# Side-chain recognition in a minibinder for a DUF72 protein

The target is the DUF72 domain-containing protein from Agrobacterium vitis.

Target sequence: MLCQLPPSLSFNGEKIEAAFKTMRDADSGRIVIEVRHKSWTSAEATDLLKTYEIDRVLADPAPVWPLEDFKEAPCYVRLHGKPKIYYSSYKDDDISSFSKLLAPDSWCVFDNTASGAAIENALKMKGLMRDGAVANTF

Starting minibinder: VKVVPSDEFPEPLDEEGIIWALRIYNSDNQLIVDAFILKEGDDSMLSIFFIEHGDYKISFDEFLEILKEVLKEYKKQ

Every structure and every verdict on binding here is predicted by computation; none is measured.

## The binder's helix and third and fourth strands

Step 1 makes the changes I18T and L67D in the template, the best binder so far, which is initially the starting design. Loop residue I18 touches target F138, while helical L67 rests against target A19 and M23. The result is a large predicted loss. The variant cannot be placed reliably on the target. Burying a charge at position 67 is a plausible cause, though I18T may contribute.

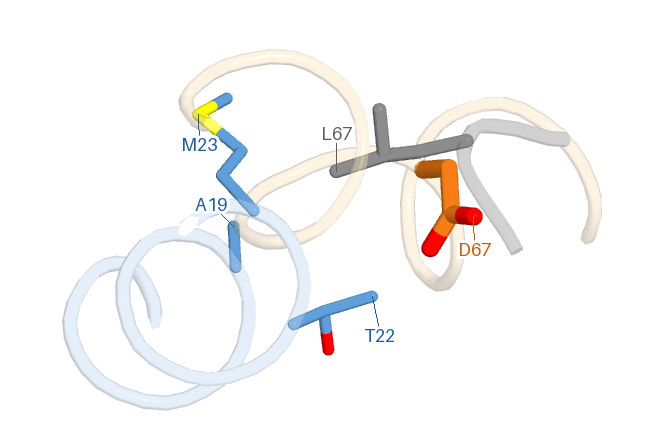
L67D, laid onto the template's pose, near target A19, T22 and M23, with the old side chain gray, the new one orange and target residues blue. Here and below, any dashes link polar atoms that lie close in one sampled model; the text counts only contacts that most of the models share.

Step 2 combines L38E and E40D in the third strand, where L38 contacts target W107 and F138, and E40 touches target V134 and forms a salt bridge with target K126. A predicted loss follows. Both new residues merely graze W107. Glutamate probably covers aromatic rings less well than leucine, and aspartate may be too short for the bridge.

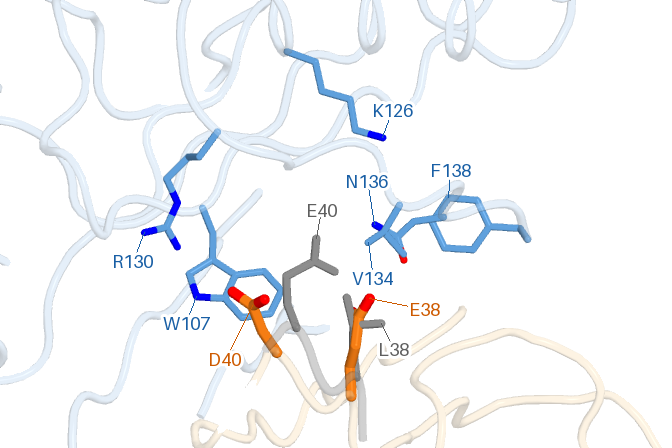
L38E and E40D near target W107, K126, V134 and F138.

Step 3 pairs I18A with F49Y. I18 touches target F138, and F49, in the fourth strand, lies against target L2, Q4 and R78. The pair gives a predicted loss. Tyrosine keeps those neighbors and adds hydrogen bonds to R78 and the F138 backbone, while alanine has no lasting contact. The new bonds may not repay the cost of removing the isoleucine or stripping water from the hydroxyl.

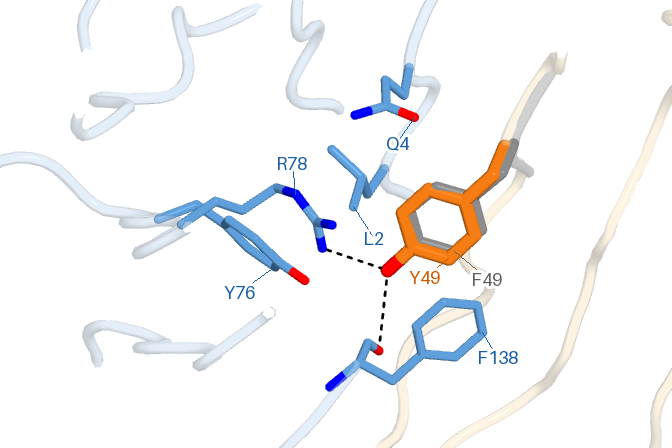
F49Y among target L2, Q4, R78 and F138.

Step 4 brings F63N and L64S to the helix. F63 sits among target L5, P6, L9 and A19, and L64 meets target A18 and A19. This is a predicted loss. Asparagine retains only L9, serine disengages, and the binder shifts. Small polar side chains seem poorly matched to this nonpolar surface.

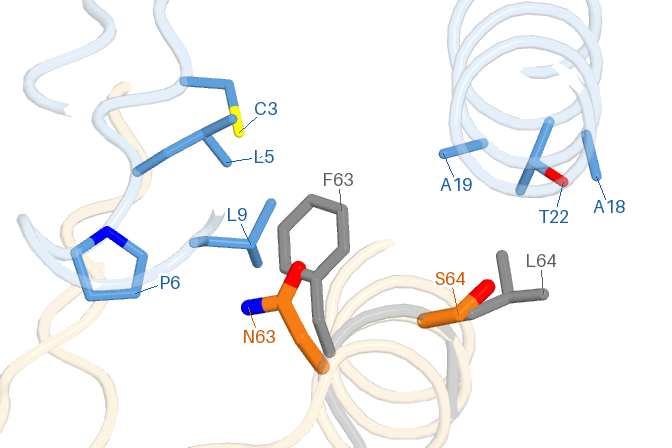
F63N and L64S near target L5, P6, L9, A18 and A19.

Step 5 makes E16Q and F36L around target F138, which loop residue E16 brushes and third-strand F36 leans against. The prediction is essentially unchanged. Glutamine finds no steady partner, and leucine maintains the F138 contact, suggesting that position 36 does not need a ring. The template stays as it is.

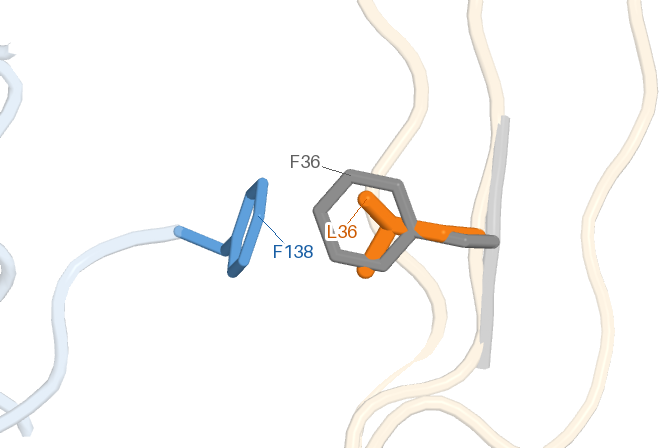
F36L beside target F138.

## Around the target's N-terminal strand and loop

Step 6 introduces F63M and L67Y. F63 spans target L5, P6, L9 and A19, and L67, a helical turn away, meets target A19 and M23. The outcome is a predicted loss. Methionine keeps just L5 and P6, tyrosine touches target M1 and M23, and binder L71 leaves target T22 and A26. Both replacements are largely nonpolar, so shape probably matters here too.

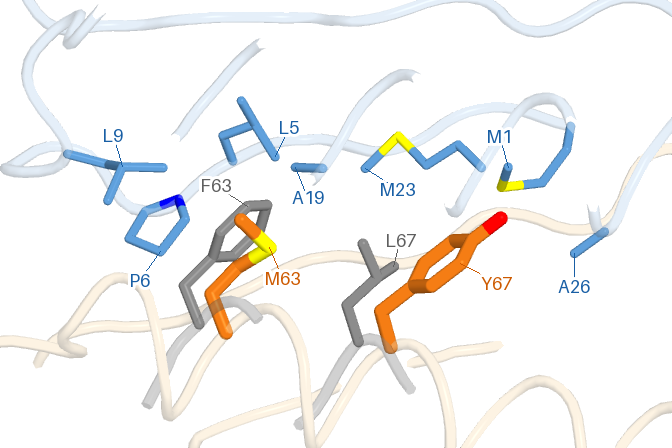
F63M and L67Y near target M1, L5, P6, A19 and M23.

Step 7 joins E52L to K68A. Loop residue E52 lies along target P6, P7 and S8, hydrogen bonding to the serine's side chain and backbone; helical K68 skims target T22. A loss is predicted. Leucine retains P6 alone, and alanine makes no steady contact. The likely cost is the carboxylate, whose hydrogen bonds a hydrocarbon cannot replace.

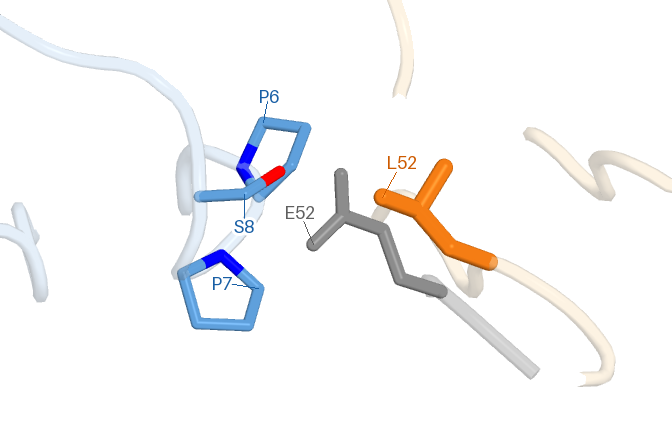
E52L beside target P6, P7 and S8.

Step 8 makes E52F and L64D, replacing the glutamate bonded to target S8 and the leucine against target A18 and A19. The predicted loss is large. F52 now touches target L5 and P6, and its backbone bonds to target Q4 and R36, a role that binder F50 holds in the template. This suggests that the strand pairing has slipped. D64 has no stable contact, as might be expected of a charge facing alanines.

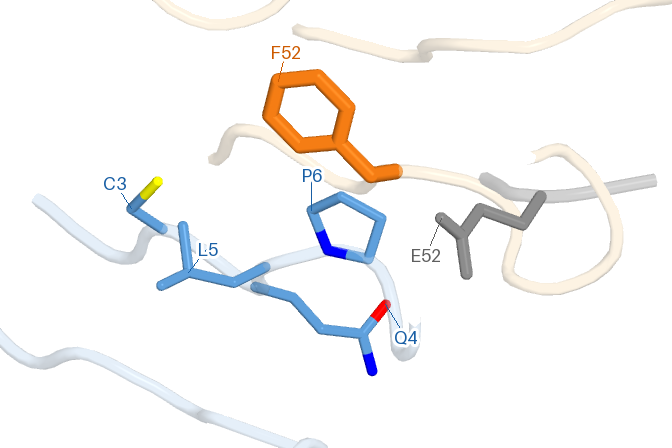
E52F, with the old binder laid onto the new pose, near target Q4, L5 and P6.

Step 9 tests E16D with F49E. E16 brushes target F138, and F49 covers target L2, Q4 and R78. Together they bring a predicted loss. D16 is disengaged, and E49 keeps only Q4, forming no salt bridge with R78. A broad ring appears to suit this site better than a complementary charge.

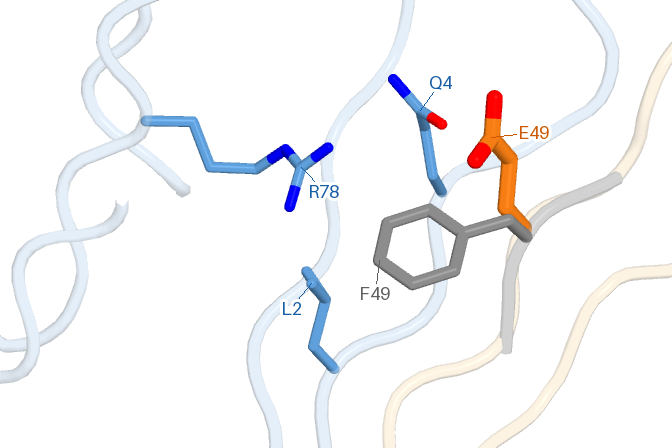
F49E beside target L2, Q4 and R78.

Step 10 combines E40D and F63Q, altering the salt-bridge partner of target K126 and the ring among target L5, P6, L9 and A19. The variant shows a predicted loss. Aspartate gives up the bridge, and glutamine holds P6 and L9 but releases L5 and A19. Either change could be responsible, and a new salt bridge from binder D61 to target K15 does not compensate.

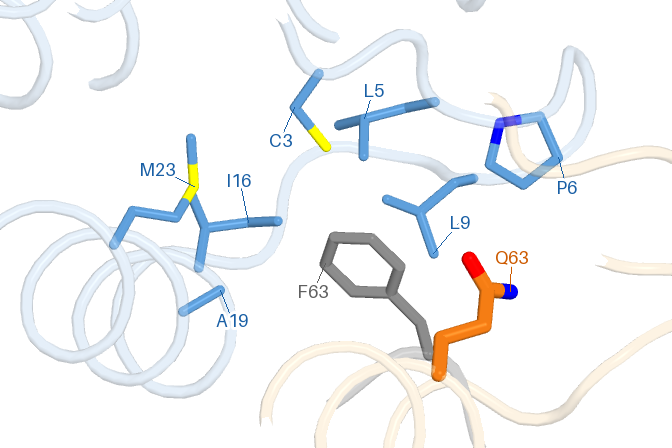
F63Q among target L5, P6, L9 and A19.

## The binder's first strand and its neighbors

Step 11 makes P5V in the first strand and S44R in the fourth. Neither original residue has a steady contact with the target. The result is a predicted gain, and both changes enter the template. V5 settles against target A118 and I119, while R44 remains unengaged. The binder's N-terminus now lies along the target, with V1 bonding to the backbone of target P104, although some contacts lapse, including that of binder F36 with target F138. Valine favors extended structure and restores the backbone NH that proline lacks, so it probably helps the strand dock, though S44R is not tested separately.

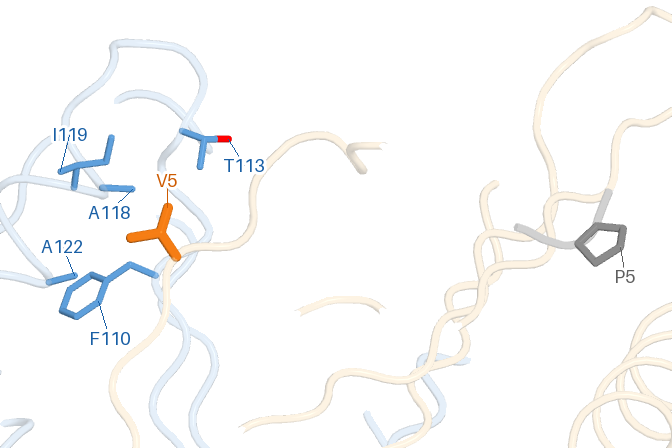
P5V, with the old binder laid onto the new pose, near target F110, A118 and I119.

Step 12 introduces V3I and P10G. V3 nestles among target F110, A122, M125 and K126, with a backbone hydrogen bond to K126; loop residue P10 has no regular partner. A gain is predicted, and the pair is carried forward. Isoleucine keeps the same neighbors without that bond, and glycine grazes target R78. Binder S6 and L13 now reach target T113, and binder E8 reaches target Y86. The extra carbon may fill the pocket better, or glycine may let the loop settle.

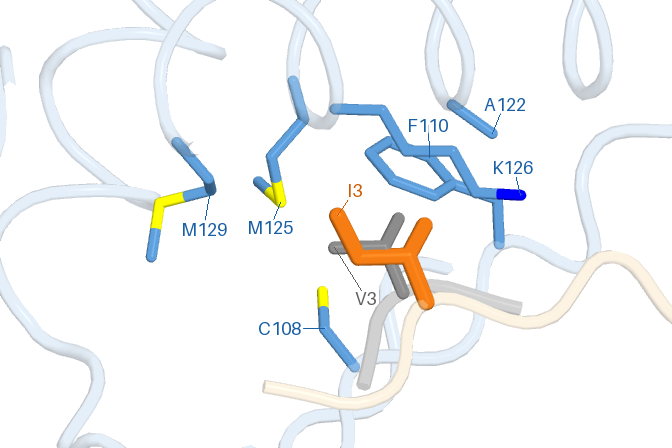
V3I among target F110, A122, M125 and K126.

Step 13 pairs K2P with S6T. K2 touches target W107 and pairs with the backbones of target S106 and C108, while the S6 backbone bonds to target F110 and T113. This yields a predicted gain, and the template takes both changes. Proline keeps W107 and C108 but loses the S106 bond. Threonine preserves serine's backbone bonds and adds contact with target V109. Its methyl group and preference for strands may help, as may proline's rigidity.

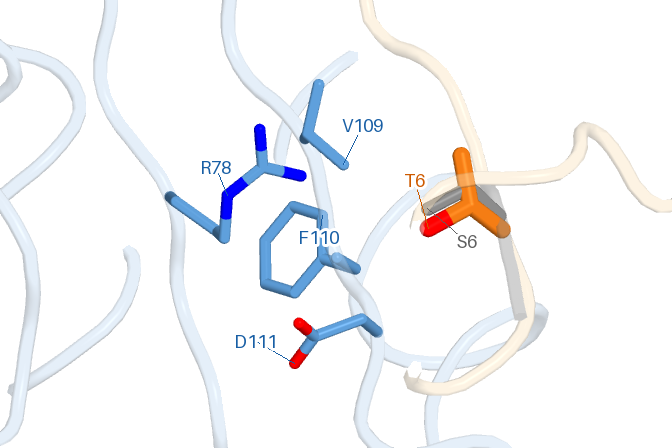
S6T beside target V109, F110 and D111.

## The strand pairings and the side chains around them

Step 14 makes E40H and F50L. In this template E40 rests on target W107. F50 contacts target C3 and P6, and its backbone bonds to target Q4 and R36. A predicted loss results. Histidine stays on W107; leucine keeps Q4 and P6 but trades C3 for target L5 and loses the R36 bond. The smaller side chain may seat the end of the strand less well.

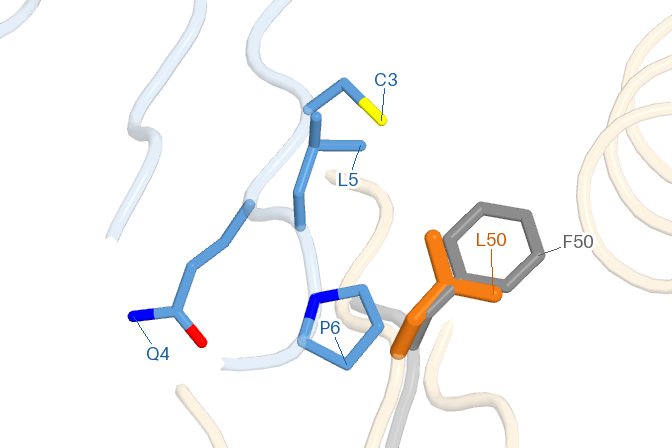
F50L beside target C3, Q4, L5 and P6.

Step 15 combines P2E and F63L. P2 meets target W107 and C108, and F63 bridges target L5, P6, L9 and A19. The prediction is a large loss. Glutamate keeps proline's contacts and recovers the backbone bond to target S106, whereas leucine retains only L5. An underfilled hydrophobic site is the likelier explanation, though removing proline may add to it.

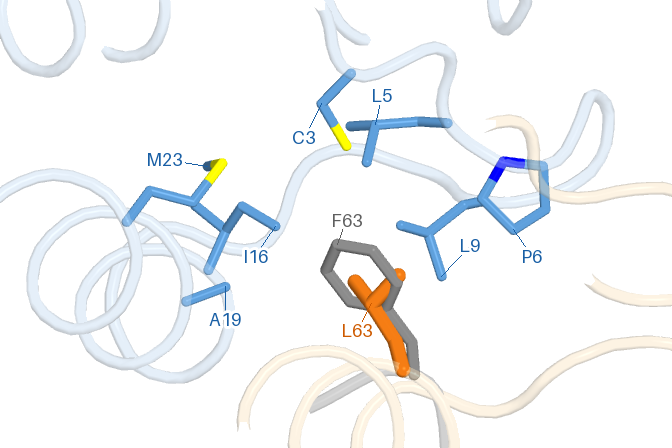
F63L among target L5, P6, L9 and A19.

Step 16 tests T6R and I58T. T6 lies against target V109 with backbone bonds to target F110 and T113, and loop residue I58 touches target P6. The changes produce a predicted loss. Arginine keeps V109 and F110 but drops the T113 bond, and T58 still reaches P6. The missing bond or a more polar covering for P6 may matter, but the contacts differ too little to settle the cause.

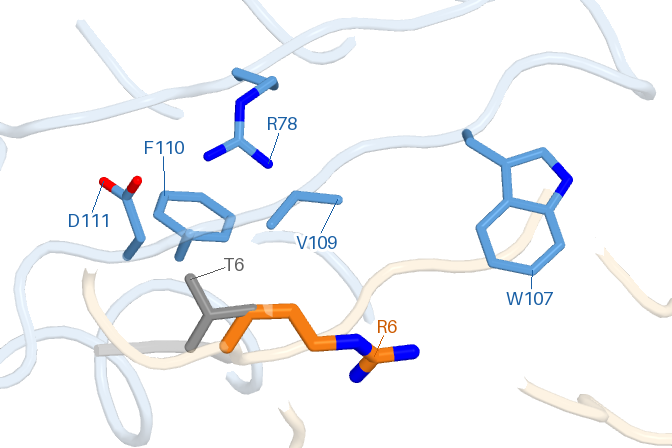
T6R near target R78, V109, F110 and D111.

Step 17 introduces E40A and I48F. E40 leans on target W107, while I48 pairs through its backbone with target L2 and Q4. Here a loss is predicted. Alanine still touches W107, and phenylalanine preserves the pairing while adding target M1 and C3. However, binder S47 leaves target L2 and binder F63 leaves target A19, so the added bulk may displace its neighbors.

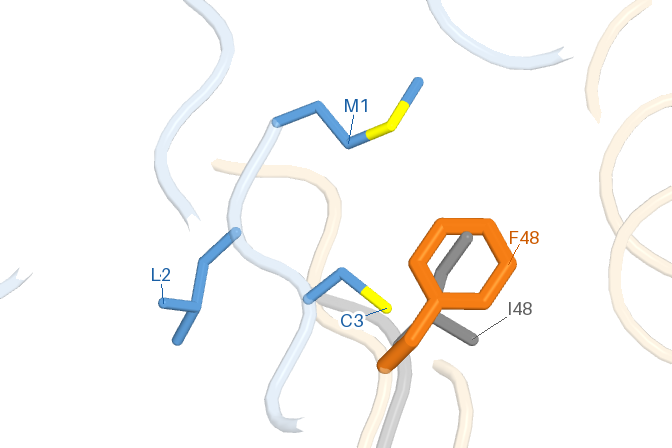
I48F beside target M1, L2 and C3.

Step 18 makes I3H and S47I. I3 occupies the pocket of target F110, A122, M125 and K126, and S47 touches target L2. A large predicted loss follows. I47 keeps its contact, but histidine leaves the pocket for target S106, W107 and C108, and binder P2 replaces V1 against target P104. The first strand appears to slide by a residue, perhaps because the pocket disfavors a polar ring.

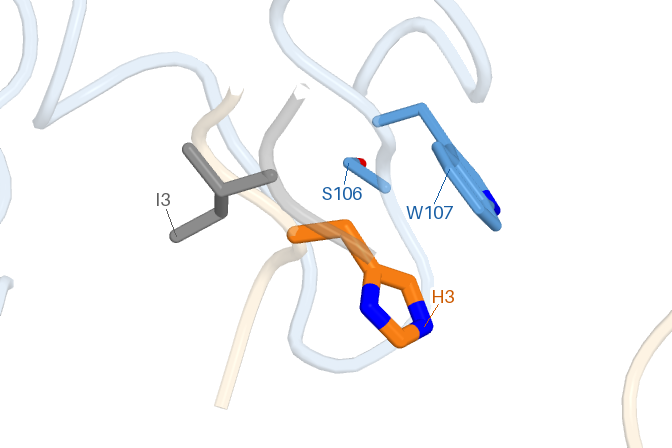
I3H, with the old binder laid onto the new pose, beside target S106 and W107.

Step 19 pairs D7E with F50K. Loop residue D7 lightly touches target D111 and T113; F50 covers target C3 and P6 and makes backbone bonds to target Q4 and R36. The pair incurs a large predicted loss. E7 gains a hydrogen bond to T113, but binder T6 and L13 lose their hold on that residue. Lysine keeps only P6. A charge in this nonpolar site probably loosens the fourth strand's pairing, and E7 may disturb its own loop.

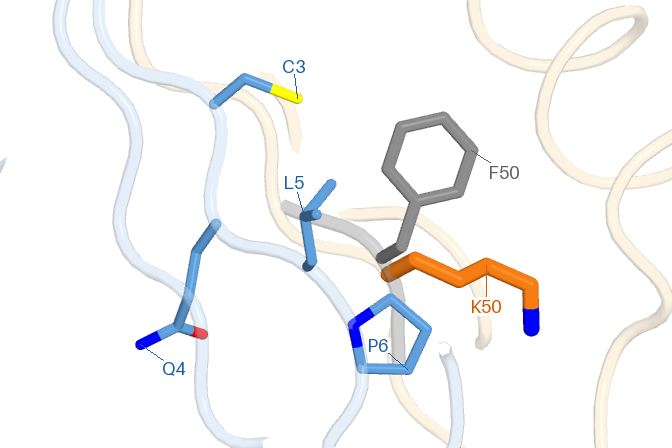
F50K beside target C3, Q4, L5 and P6.

## The whole interface

The best design is the template from step 13, carrying K2P, V3I, P5V, S6T, P10G and S44R. It represents a large predicted gain over the start, and its interface is modelled with confidence.

Final minibinder: VPIVVTDEFGEPLDEEGIIWALRIYNSDNQLIVDAFILKEGDDRMLSIFFIEHGDYKISFDEFLEILKEVLKEYKKQ

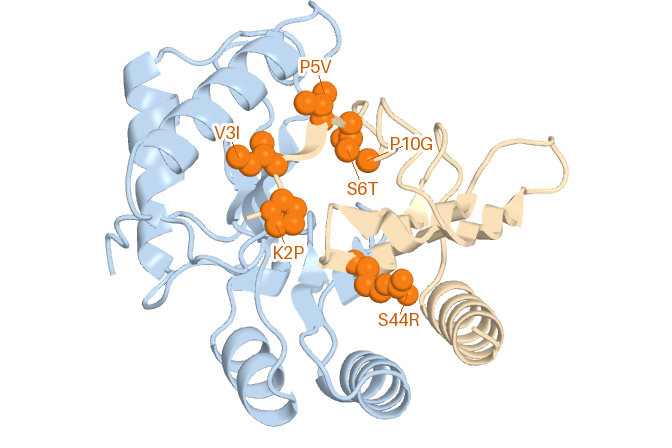
The final complex, with the target pale blue, the binder pale orange and side chains that differ from the start as orange spheres.

The predictions favor a binder that pairs its first strand with target C108 and F110 and its fourth with target L2 and Q4. Because the changes come in pairs, individual preferences remain inferences. The first strand does best with beta-branched side chains: isoleucine at 3 in the pocket by target F110 and M125, valine at 5 against target A118 and I119, and threonine at 6 over target V109. Proline is accommodated at 2, just ahead of the strand, but appears unfavorable within it at 5.

Elsewhere on the binder, the favored pattern is phenylalanine at 49, 50 and 63, leucine at 38 against target W107, leucines at 64 and 67 facing the target helix around A19, and glutamate at 52 to hydrogen bond with target S8. Binder F60 and L71 extend the nonpolar face, though neither is varied. The predictions argue against charged or polar groups at the hydrophobic positions, smaller replacements for those rings, a hydrocarbon at 52, and extra bulk that wins a local contact while displacing its neighbors.